# Around an exposed phenylalanine: a helical minibinder on MsrA

Picture a phenylalanine on the surface of a protein, with a valine beside it, two prolines a few residues on, and lysines further along the same stretch. That ring was the landmark of this site. The target was peptide methionine sulfoxide reductase MsrA, an enzyme that repairs oxidized methionine, and the binder was a 64-residue helical minibinder. Everything described here, shapes and outcomes alike, came out of a computer model, and none of it has been tested at the bench.

Target sequence: MQTIILGGGCFWCTESVFSHVKGVIDVTSGYMGGDEVTANYKAVCGGDTGHIEVIKVDFDETIIPLETVLDIFFATHDPTTQDRQGNDVGRQYASVVFYTDEAQQKPTIDRVIGKLRDEQGIKVVTEVHPAAQFFPAEDYHQDYYANNPTQSYCNFVIPPKLAKLKQYFSGFMIEQ

Starting binder sequence: QRYKFPGGIYTREELKKIIKLSGKKYGEYLSDDEIDITLEYFLENRDLLENFLEQNKDIKKKVR

Folding the sequences together gives this model.
């Protein structure tokens, strides 16, 4: 089992995508990059805490390889906008990969980003860092879309991402 | 082809326009292929599509 921490904009969106992925054991929404005192949703929404909205992904690498986890991540968010995702502007919405094991994970992260740049001409601005302390978000943020299926923001931005998961990663999508 | 919902009847092209304009509202600029696969996902998840259409009544008026 491996752990990787991913920032791809609003963590409701990235959490929803990865909750549908085979081989993902657990997905936890939270914060990374700031301190414990400001590791709460209200403070982080101000955009001045250093925290990034992230998901902590625990996955079984014998079922889903790290490269596929990263391919799903990059297919389901915009990695080209510094400190922004769509209309969500701020440091908390940065595109970031936090690795938990440099030797095991960093070569694959670099290869995936390199393919995006070299083969697709994508100007990837995604930051790559060693993981810091992970702070879980409050319980009501966990499984947010599943628990709030009529929330208008989620209904605009999440279905296209799930459609991509189904279309391009069907072997790794959990049946609904 | 026409798709029936409690809120009305839509053509495939009307549904695609609603998806495209809704995406732009949140800074999501979907390609034609992304719009097509998103519509197919919605058609397989009709409760989700119904909620989406209800939440996009203002866009519905623009495409009719």
């Amino acid at each position: 089992m491996q752990t990787i921490i991913l920032g791809g904009g609003c963590f409701w969106c990235t959490e929803s995508v990865f909750s549908h992925v085979k081989g993902v054991i657990d997905v936890t929404s939270g914060y990374m990059g700031g301190d414990e005192v400001t590791a709460n949703y209200k403070a982080v929404c101000g955009g001045d805490t250093g925290h990034i909205e992230v998901i902590k992904v625990d996955f079984d690498e014998t079922i889903i390889p790290l490269e596929t986890v990263l391919d799903i991540f990059f297919a389901t968010h915009d990695p080209t906008t510094q400190d922004r995702q769509g209309n969500d502007v701020g440091r908390q919405y940065a595109s970031v990969v936090f690795y938990t094991d440099e030797a095991q994970q960093k070569p694959t992260i670099d290869r995936v980003i390199g393919k995006l740049r070299d083969e697709q001409g994508i100007k990837v601005v995604t930051e790559v860092h060693p993981a810091a302390q992970f702070f879980p978000a409050e319980d009501y943020h966990q499984d947010y879309y599943a628990n709030n299926p009529t929330q208008s923001y989620c209904n605009f931005v999440i279905p296209p991402k799930l459609a991509k998961l189904k279309q391009y990663f069907s072997g790794f999508m959990i049946e609904q | 082809q026409r798709y029936k919902f409690p809120g009305g009847i839509y053509t495939r092209e009307e549904l695609k326009k609603i998806i495209k304009l809704s995406g732009k509202k949140y800074g999501e600029y979907l390609s034609d292929d992304e719009i097509d696969i998103t519509l197919e996902y919605f058609l397989e998840n009709r409760d989700l599509l119904e909620n989406f259409l209800e939440q996009n009544k203002d866009i519905k008026k623009k495409v009719r």

The phenylalanine was the target's F156. In the starting design, the binder's S22, K25 and Y26 on helix 1 packed against it, as did F52 on helix 3 and N56 just beyond. Helix 2 lay along the rest of the stretch: Y41 covered P159, L162 and A163, while E34 and E44 formed salt bridges with K164 and K166. Each variant below was built on the best design so far, which I'll call the parent.

## Helix 3 and the 149–156 stretch

The first variant was F42L/L48W, with one mutation on helix 2 and one on helix 3. Its predicted affinity for the target decreased, so the parent stayed as it was. L42 still packed on the target's P159, as F42 had. L48 had made only light contacts, and W48 packed on Y145 and L162. Those contacts don't explain the drop; the sheer size of tryptophan may have carried a cost they don't show.

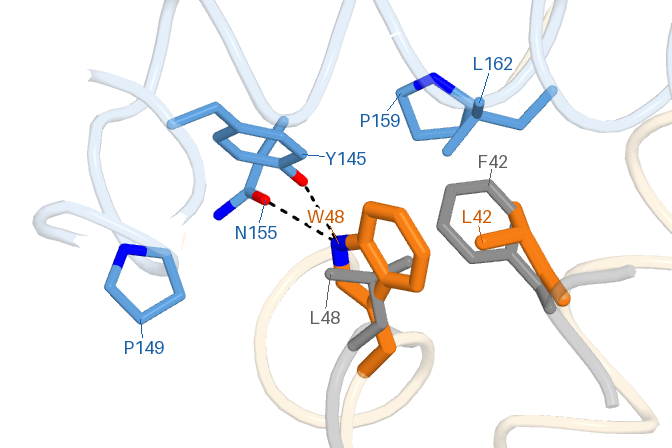
Close-up of F42L/L48W, with the old side chains in gray, the new ones in orange, and the target's Y145, P149, N155, P159 and L162 in blue. Dashes in these pictures mark polar contacts in a single prediction; a bond that most other predictions lack is treated as absent in the text.

Next came N51I/F52M, neighbors on helix 3. Relative to the parent, this pair strengthened the modelled association with the target, and both mutations were carried forward. M52 kept F52's place on F156. I51 touched T150 and N155 only lightly, much as N51 had. Around them, I19 now packed on F156 and Y26 on S152, while N56 let go of F156. One inference is that an apolar side chain suited position 51 better than a polar one, though the two mutations were never separated.

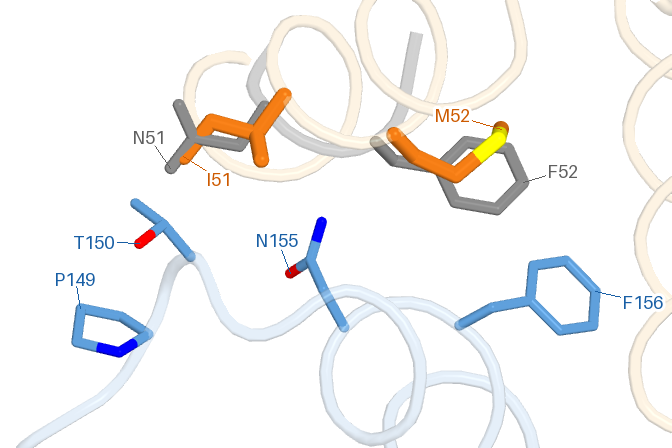
Close-up of N51I/F52M beside the target's P149, T150, N155 and F156.

## Helix 1 over F156

In I9S/S22A, position 9 sat on a strand away from the target, and position 22 sat on helix 1 against F156. Binding was expected to stay level with the parent, and the parent was kept. A22 packed on F156 just as S22 had, and residue 9 touched nothing on the target before or after. The serine's hydroxyl had made no hydrogen bond to the target, which probably explains why losing it cost so little.

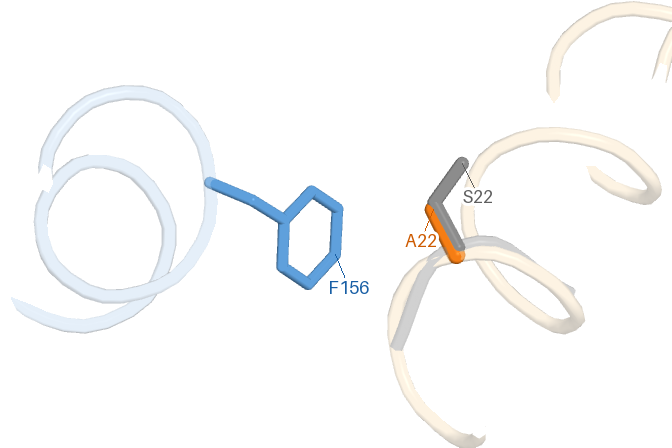
Close-up of S22A beside the target's F156.

Consider I19L/E40D, on helices 1 and 2. Relative to the parent, the predicted affinity was neither raised nor lowered, and the parent stood. I19 had packed on F156, and L19 only grazed it. Position 40 had no target contact in either version. Meanwhile the binder's E28 moved onto F156, which may have made up for the looser fit at 19.

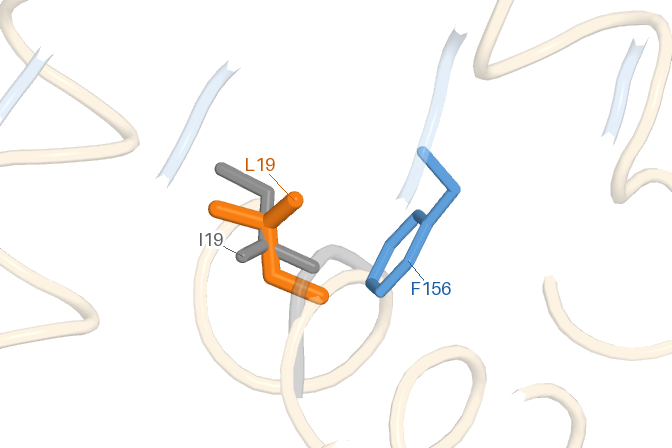
Close-up of I19L beside the target's F156.

Then I19W/Y26F, two aromatic mutations on the same helix. This variant's predicted affinity decreased sharply, and the parent was retained. W19 spread over N155, F156 and P160. F26 kept S152, Y153 and F156 but lost V157, though its backbone gained a hydrogen bond to N87. On helix 2, T38 reached P159 and Y41 reached K166. Against that, S22 and M52 came off F156, and E28 came off V157. The large tryptophan may have pushed its neighbors aside, but the loss of tyrosine's hydroxyl came with it, so neither can be blamed alone.

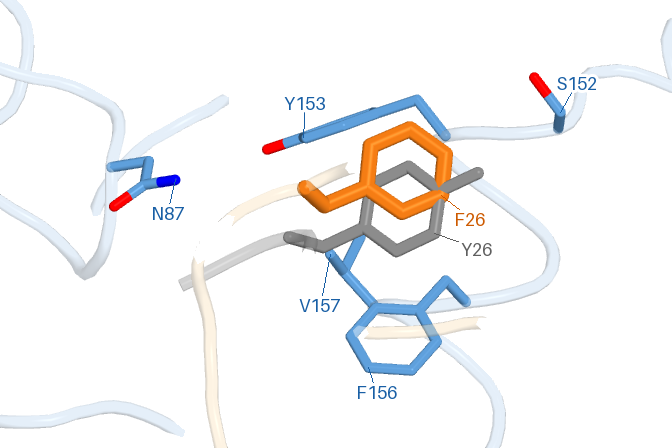
Close-up of Y26F beside the target's N87, S152, Y153, F156 and V157.

## Where helix 2 meets the prolines

S22I/T38V put a branched, apolar side chain on each of two helices. Relative to the parent, it greatly weakened the modelled association, and the parent was kept. Both new residues held their old contacts, I22 on F156 and V38 on P160. The changes were next door: Y26 lost S152, L30 lost P160, and I37 exchanged K164 for Y168. Isoleucine is much bulkier than serine and may have shifted helix 1, but the contacts only partly account for so large a fall.

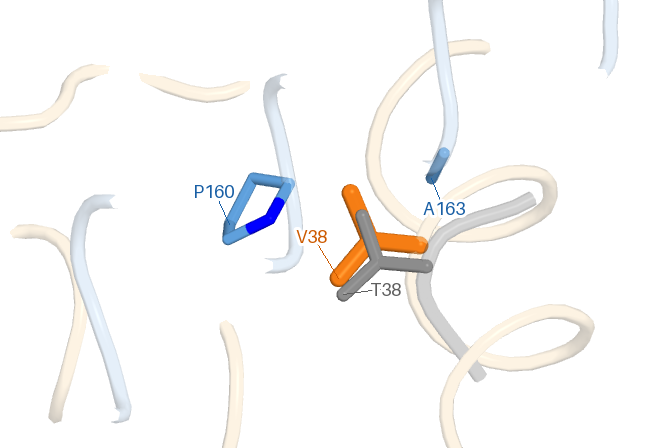
Close-up of T38V beside the target's P160 and A163.

S22Q/Y41K changed the same spot on helix 1 along with the tyrosine at the heart of helix 2. With this variant, binding was expected to decrease greatly relative to the parent, which remained in place. The model could not settle on a placement for it, so there are no new contacts to read. In the parent, Y41 covered P159, L162 and A163. Lysine would have replaced that aromatic ring with a positive charge on a surface already rich in lysines, a plausible reason for the loss.

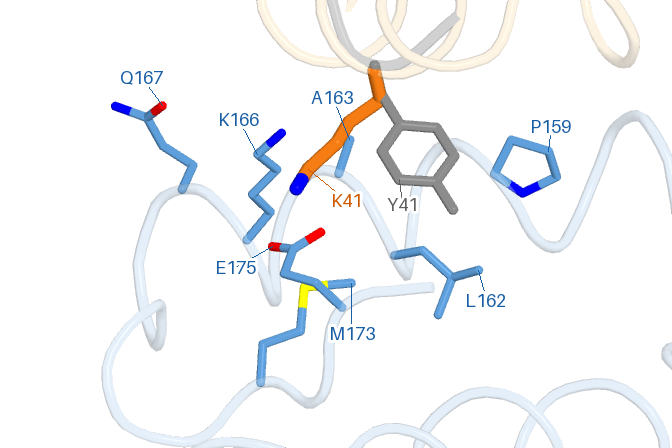
Close-up of Y41K, laid onto the earlier design's pose, with the target's P159, L162, A163, K166, Q167, M173 and E175.

## The loop near G86 and the lysine edge

E28R/I51N paired a charge reversal in the loop after helix 1 with a polar residue on helix 3. Relative to the parent, the predicted affinity was lowered, and the parent carried on. R28 looked busy: it hydrogen-bonded to the backbone of Q85, packed on Q85 and G86, and formed a salt bridge with D88. But it had left V157, where E28 had packed, and Y26 lost S152. N51 touched T150 and N155 as lightly as I51 had. The new polar contacts apparently didn't repay what was given up.

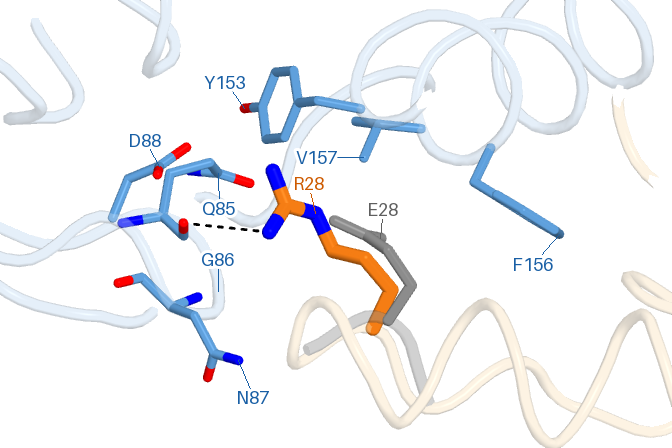
Close-up of E28R with the target's Q85, G86, N87, D88, Y153, F156 and V157.

E34K/E44F altered both of helix 2's acidic contacts. The variant's predicted affinity decreased by a large margin, and the parent was unchanged. No trustworthy placement emerged. In the parent, E34 packed on K164 and formed a salt bridge with it, and E44 did the same ionic job with K166. K34 would have set like charge against like, and F44 could form no salt bridge at all, which probably accounts for much of the loss.

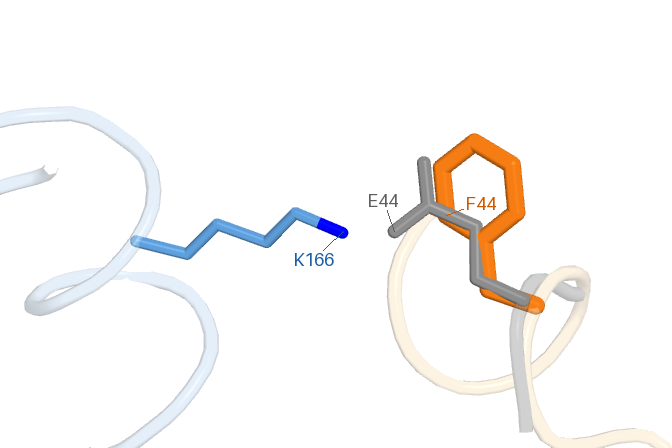
Close-up of E44F beside the target's K166.

## Two tyrosines and their neighbors

G23W/Y26V returned to helix 1, replacing its smallest residue with the largest and a tyrosine with a small branched side chain. Relative to the parent, it weakened the modelled association greatly, and the parent held. Once more the model gave no dependable pose. G23 had only brushed F156, whereas Y26 packed on S152, Y153, F156 and V157. Valine has neither the ring nor the hydroxyl to replace that, and a tryptophan at 23 may well have been too big.

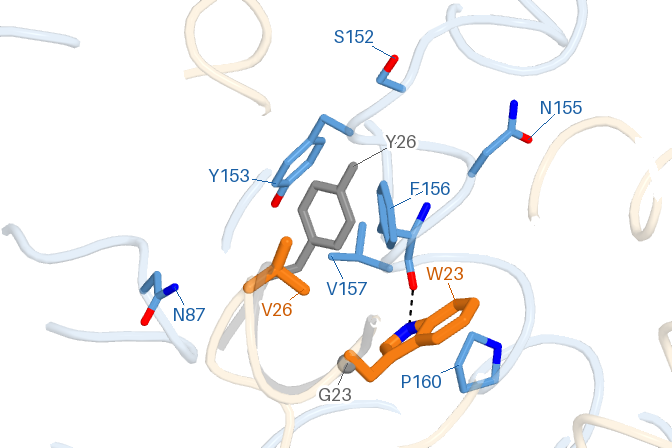
Close-up of G23W/Y26V with the target's N87, S152, Y153, N155, F156, V157 and P160.

With Y41V/I51Y, valine stood at the center of helix 2 and tyrosine on helix 3. Binding was expected to fall far below the parent's, so the parent was kept. The variant's placement was too uncertain to interpret. Y41 had covered P159, L162 and A163, and valine offers much less surface for that, with no aromatic ring. That likely hurt, though the larger residue at 51 may have contributed.

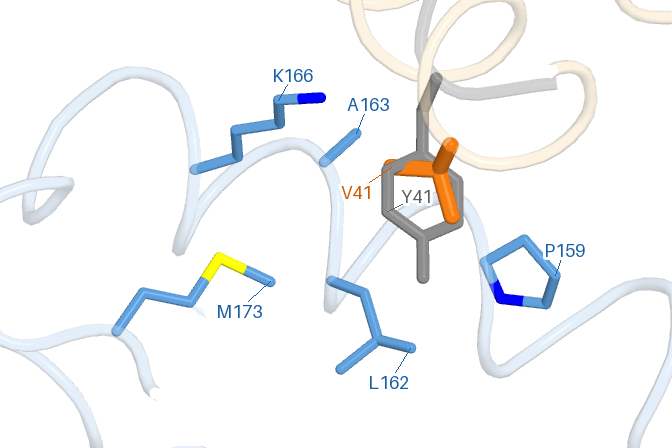
Close-up of Y41V with the target's P159, L162, A163, K166 and M173.

Consider E28D/I51F, a shortened acid in the loop and a larger apolar residue on helix 3. Relative to the parent, the predicted affinity was lowered, and the parent survived. F51 packed on T150, which I51 had only grazed. D28 kept just a faint contact with V157. Elsewhere I19 lost F156, Y26 lost S152, and Q55 lost its hydrogen bond to the backbone of T150. The ring at 51 may have gained its own contact at its neighbors' expense.

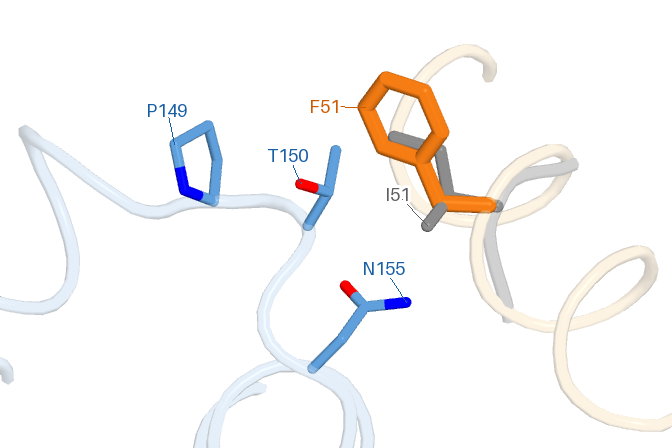
Close-up of I51F beside the target's P149, T150 and N155.

## The aromatic center of helix 2

Y41W/Q55N kept an aromatic at position 41 and shortened the amide side chain at 55 on helix 3. The variant's predicted affinity increased, and it became the new parent. W41 packed on the same P159, L162 and A163 as Y41. N55 gave up Q55's hydrogen bond to the backbone of T150 but stayed on S152. Nearby, Y26 gained a hydrogen bond to the backbone of S152, L48 packed on P149, and I51 packed on N155. Tryptophan's broad apolar ring system probably suited the proline and leucine beneath it, but the share owed to Q55N is unknown.

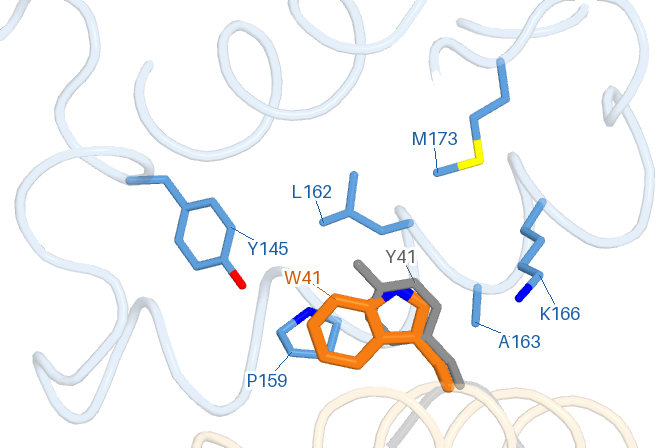
Close-up of Y41W with the target's Y145, P159, L162, A163, K166 and M173.

I19M/T38W changed a contact with F156 on helix 1 and a contact with P160 on helix 2. Relative to the new parent, it greatly weakened the modelled association, and the parent stayed. The model found no reliable pose, so the loss can't be traced through contacts. Tryptophan is far larger than threonine, and crowding at 38 is a reasonable suspicion.

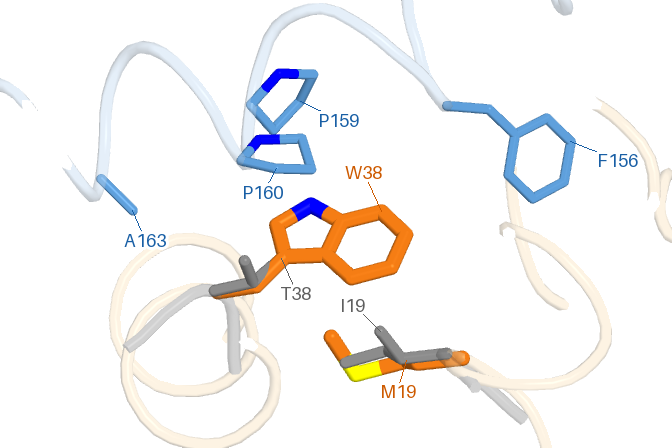
Close-up of I19M/T38W with the target's F156, P159, P160 and A163.

## From F156 to the outer rim

Y26F/L30N removed a hydroxyl from helix 1 and put a polar residue in the loop. Binding was expected to drop far below the parent's, and the parent was retained. F26 still packed on Y153, F156 and V157, but its contacts with S152, including the hydrogen bond, were gone. L30 had packed on F156 and P160, and N30 merely skimmed P160. I19, I51 and N55 also lost contacts, while N56 regained F156. Polar asparagine was probably a poor stand-in for leucine between a phenylalanine and a proline, and the missing hydroxyl may have added to the loss.

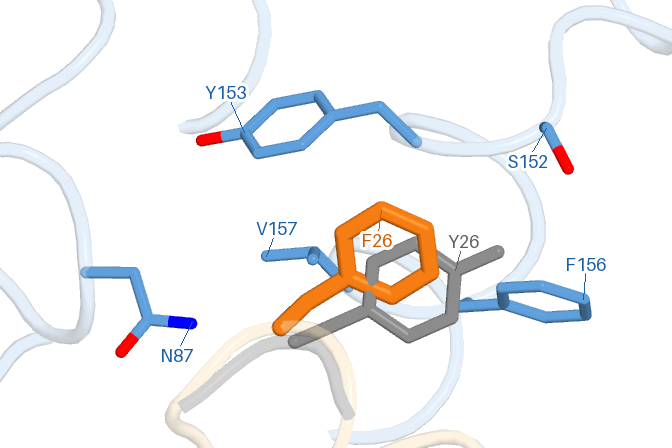
Close-up of Y26F with the target's N87, S152, Y153, F156 and V157.

Consider G27S/L48R, in the loop and on helix 3. Relative to the parent, the predicted affinity was lowered greatly, and the parent remained. On paper both residues gained: S27 hydrogen-bonded to N87 and packed on it, while R48 packed on Y145 as well as P149 and kept its backbone hydrogen bond to N155. Yet Y26 lost S152 entirely and E28 lost V157. A large, charged arginine may have disturbed the fit where a leucine had sat.

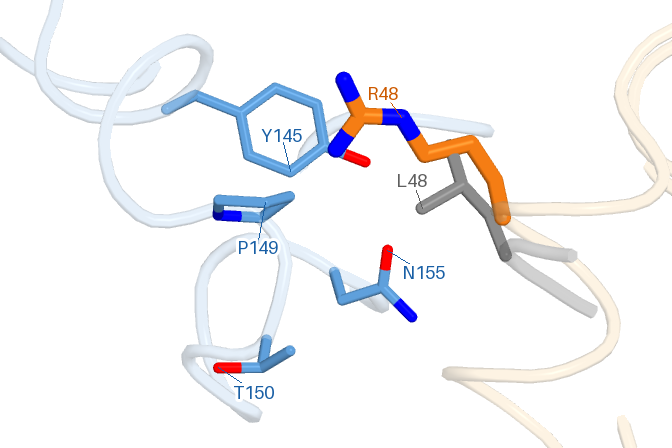
Close-up of L48R with the target's Y145, P149, T150 and N155.

F42Y/K62A added a hydroxyl on helix 2 and trimmed a lysine on helix 4 that never touched the target. The variant's predicted affinity was maintained, and the parent was kept. Y42 held P159 and gained a hydrogen bond to the backbone of N155. E28 also reached F156, and T38 reached P159. But Y26 lost its hydrogen bond to the backbone of S152, so one polar contact may simply have paid for another.

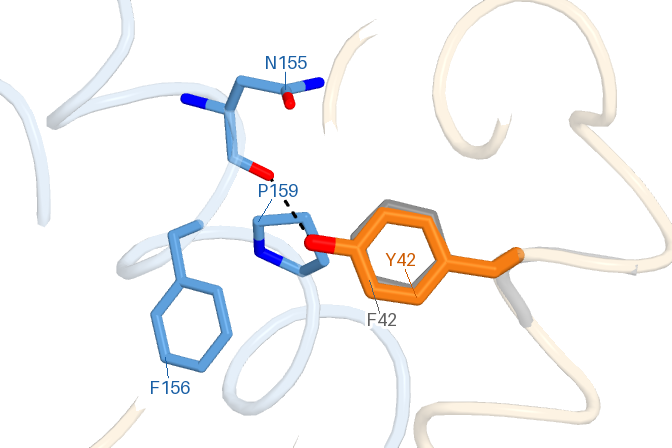
Close-up of F42Y with the target's N155, F156 and P159.

S31T/F42Y set the same tyrosine beside a small loop change at a position with no target contact. Relative to the parent, it did not alter the modelled association, and the parent stood. Y42 again packed on P159 and hydrogen-bonded to the backbone of N155, E28 again reached F156, and Y26 again lost its hydrogen bond to S152. The same trade would explain the same level result.

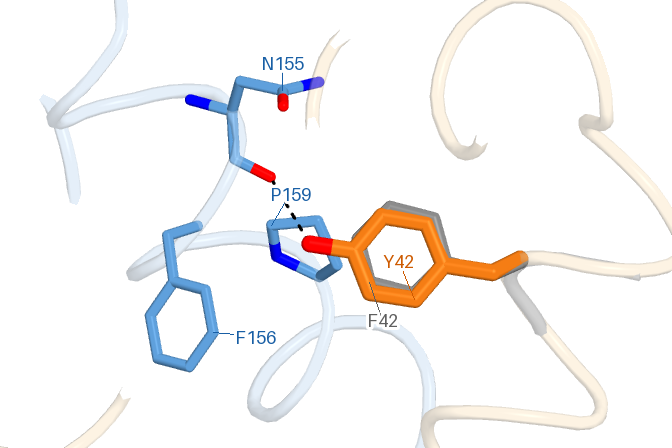
Close-up of F42Y, here from the variant with S31T, with the target's N155, F156 and P159.

## The design that stood at the end

The best design overall was the Y41W/Q55N variant, which also carried N51I and F52M. Its predicted binding was far better than the starting design's, and its interface was modelled with confidence.

Final binder sequence: QRYKFPGGIYTREELKKIIKLSGKKYGEYLSDDEIDITLEWFLENRDLLEIMLENNKDIKKKVR

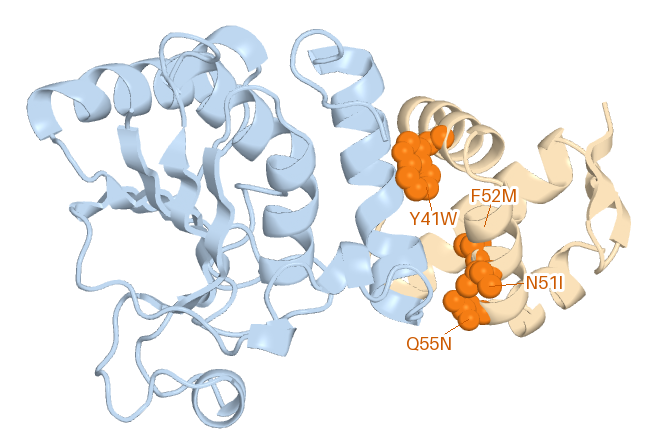
The whole final complex, with the target in pale blue, the binder in pale orange, and the side chains that differ from the start as orange spheres.

## What this target wants from a binder

The predictions favored a snug, mostly apolar cover over F156 and the prolines, with acids at the lysine edge.

On helix 1, they favored tyrosine at 26, where it met S152, Y153, F156 and V157. Every variant that replaced it fell far behind, though always with a second mutation. Position 22 accepted serine or alanine; variants with isoleucine or glutamine there did much worse, again in company. Position 19 tolerated leucine as well as isoleucine. In the loop, leucine at 30 and glutamate at 28 were the safer choices.

On helix 2, a large aromatic at 41 looked central, covering P159, L162 and A163. Tryptophan appeared in the improved pair, while variants with lysine or valine lost heavily. Threonine at 38 was best left alone. Position 42 took phenylalanine or tyrosine equally well. Glutamates at 34 and 44 answered K164 and K166, and replacing both together was costly.

On helix 3, isoleucine at 51 and methionine at 52 arrived together in an improved design, and variants with asparagine, phenylalanine or tyrosine at 51 all did worse. Leucine at 48 was preferable to tryptophan or arginine in the pairs tried.

The broader caution is that a new contact did not guarantee a gain. Several variants added hydrogen bonds, a salt bridge or more packing and were still predicted to bind less well, often as neighboring residues lost their hold on S152, F156 or V157.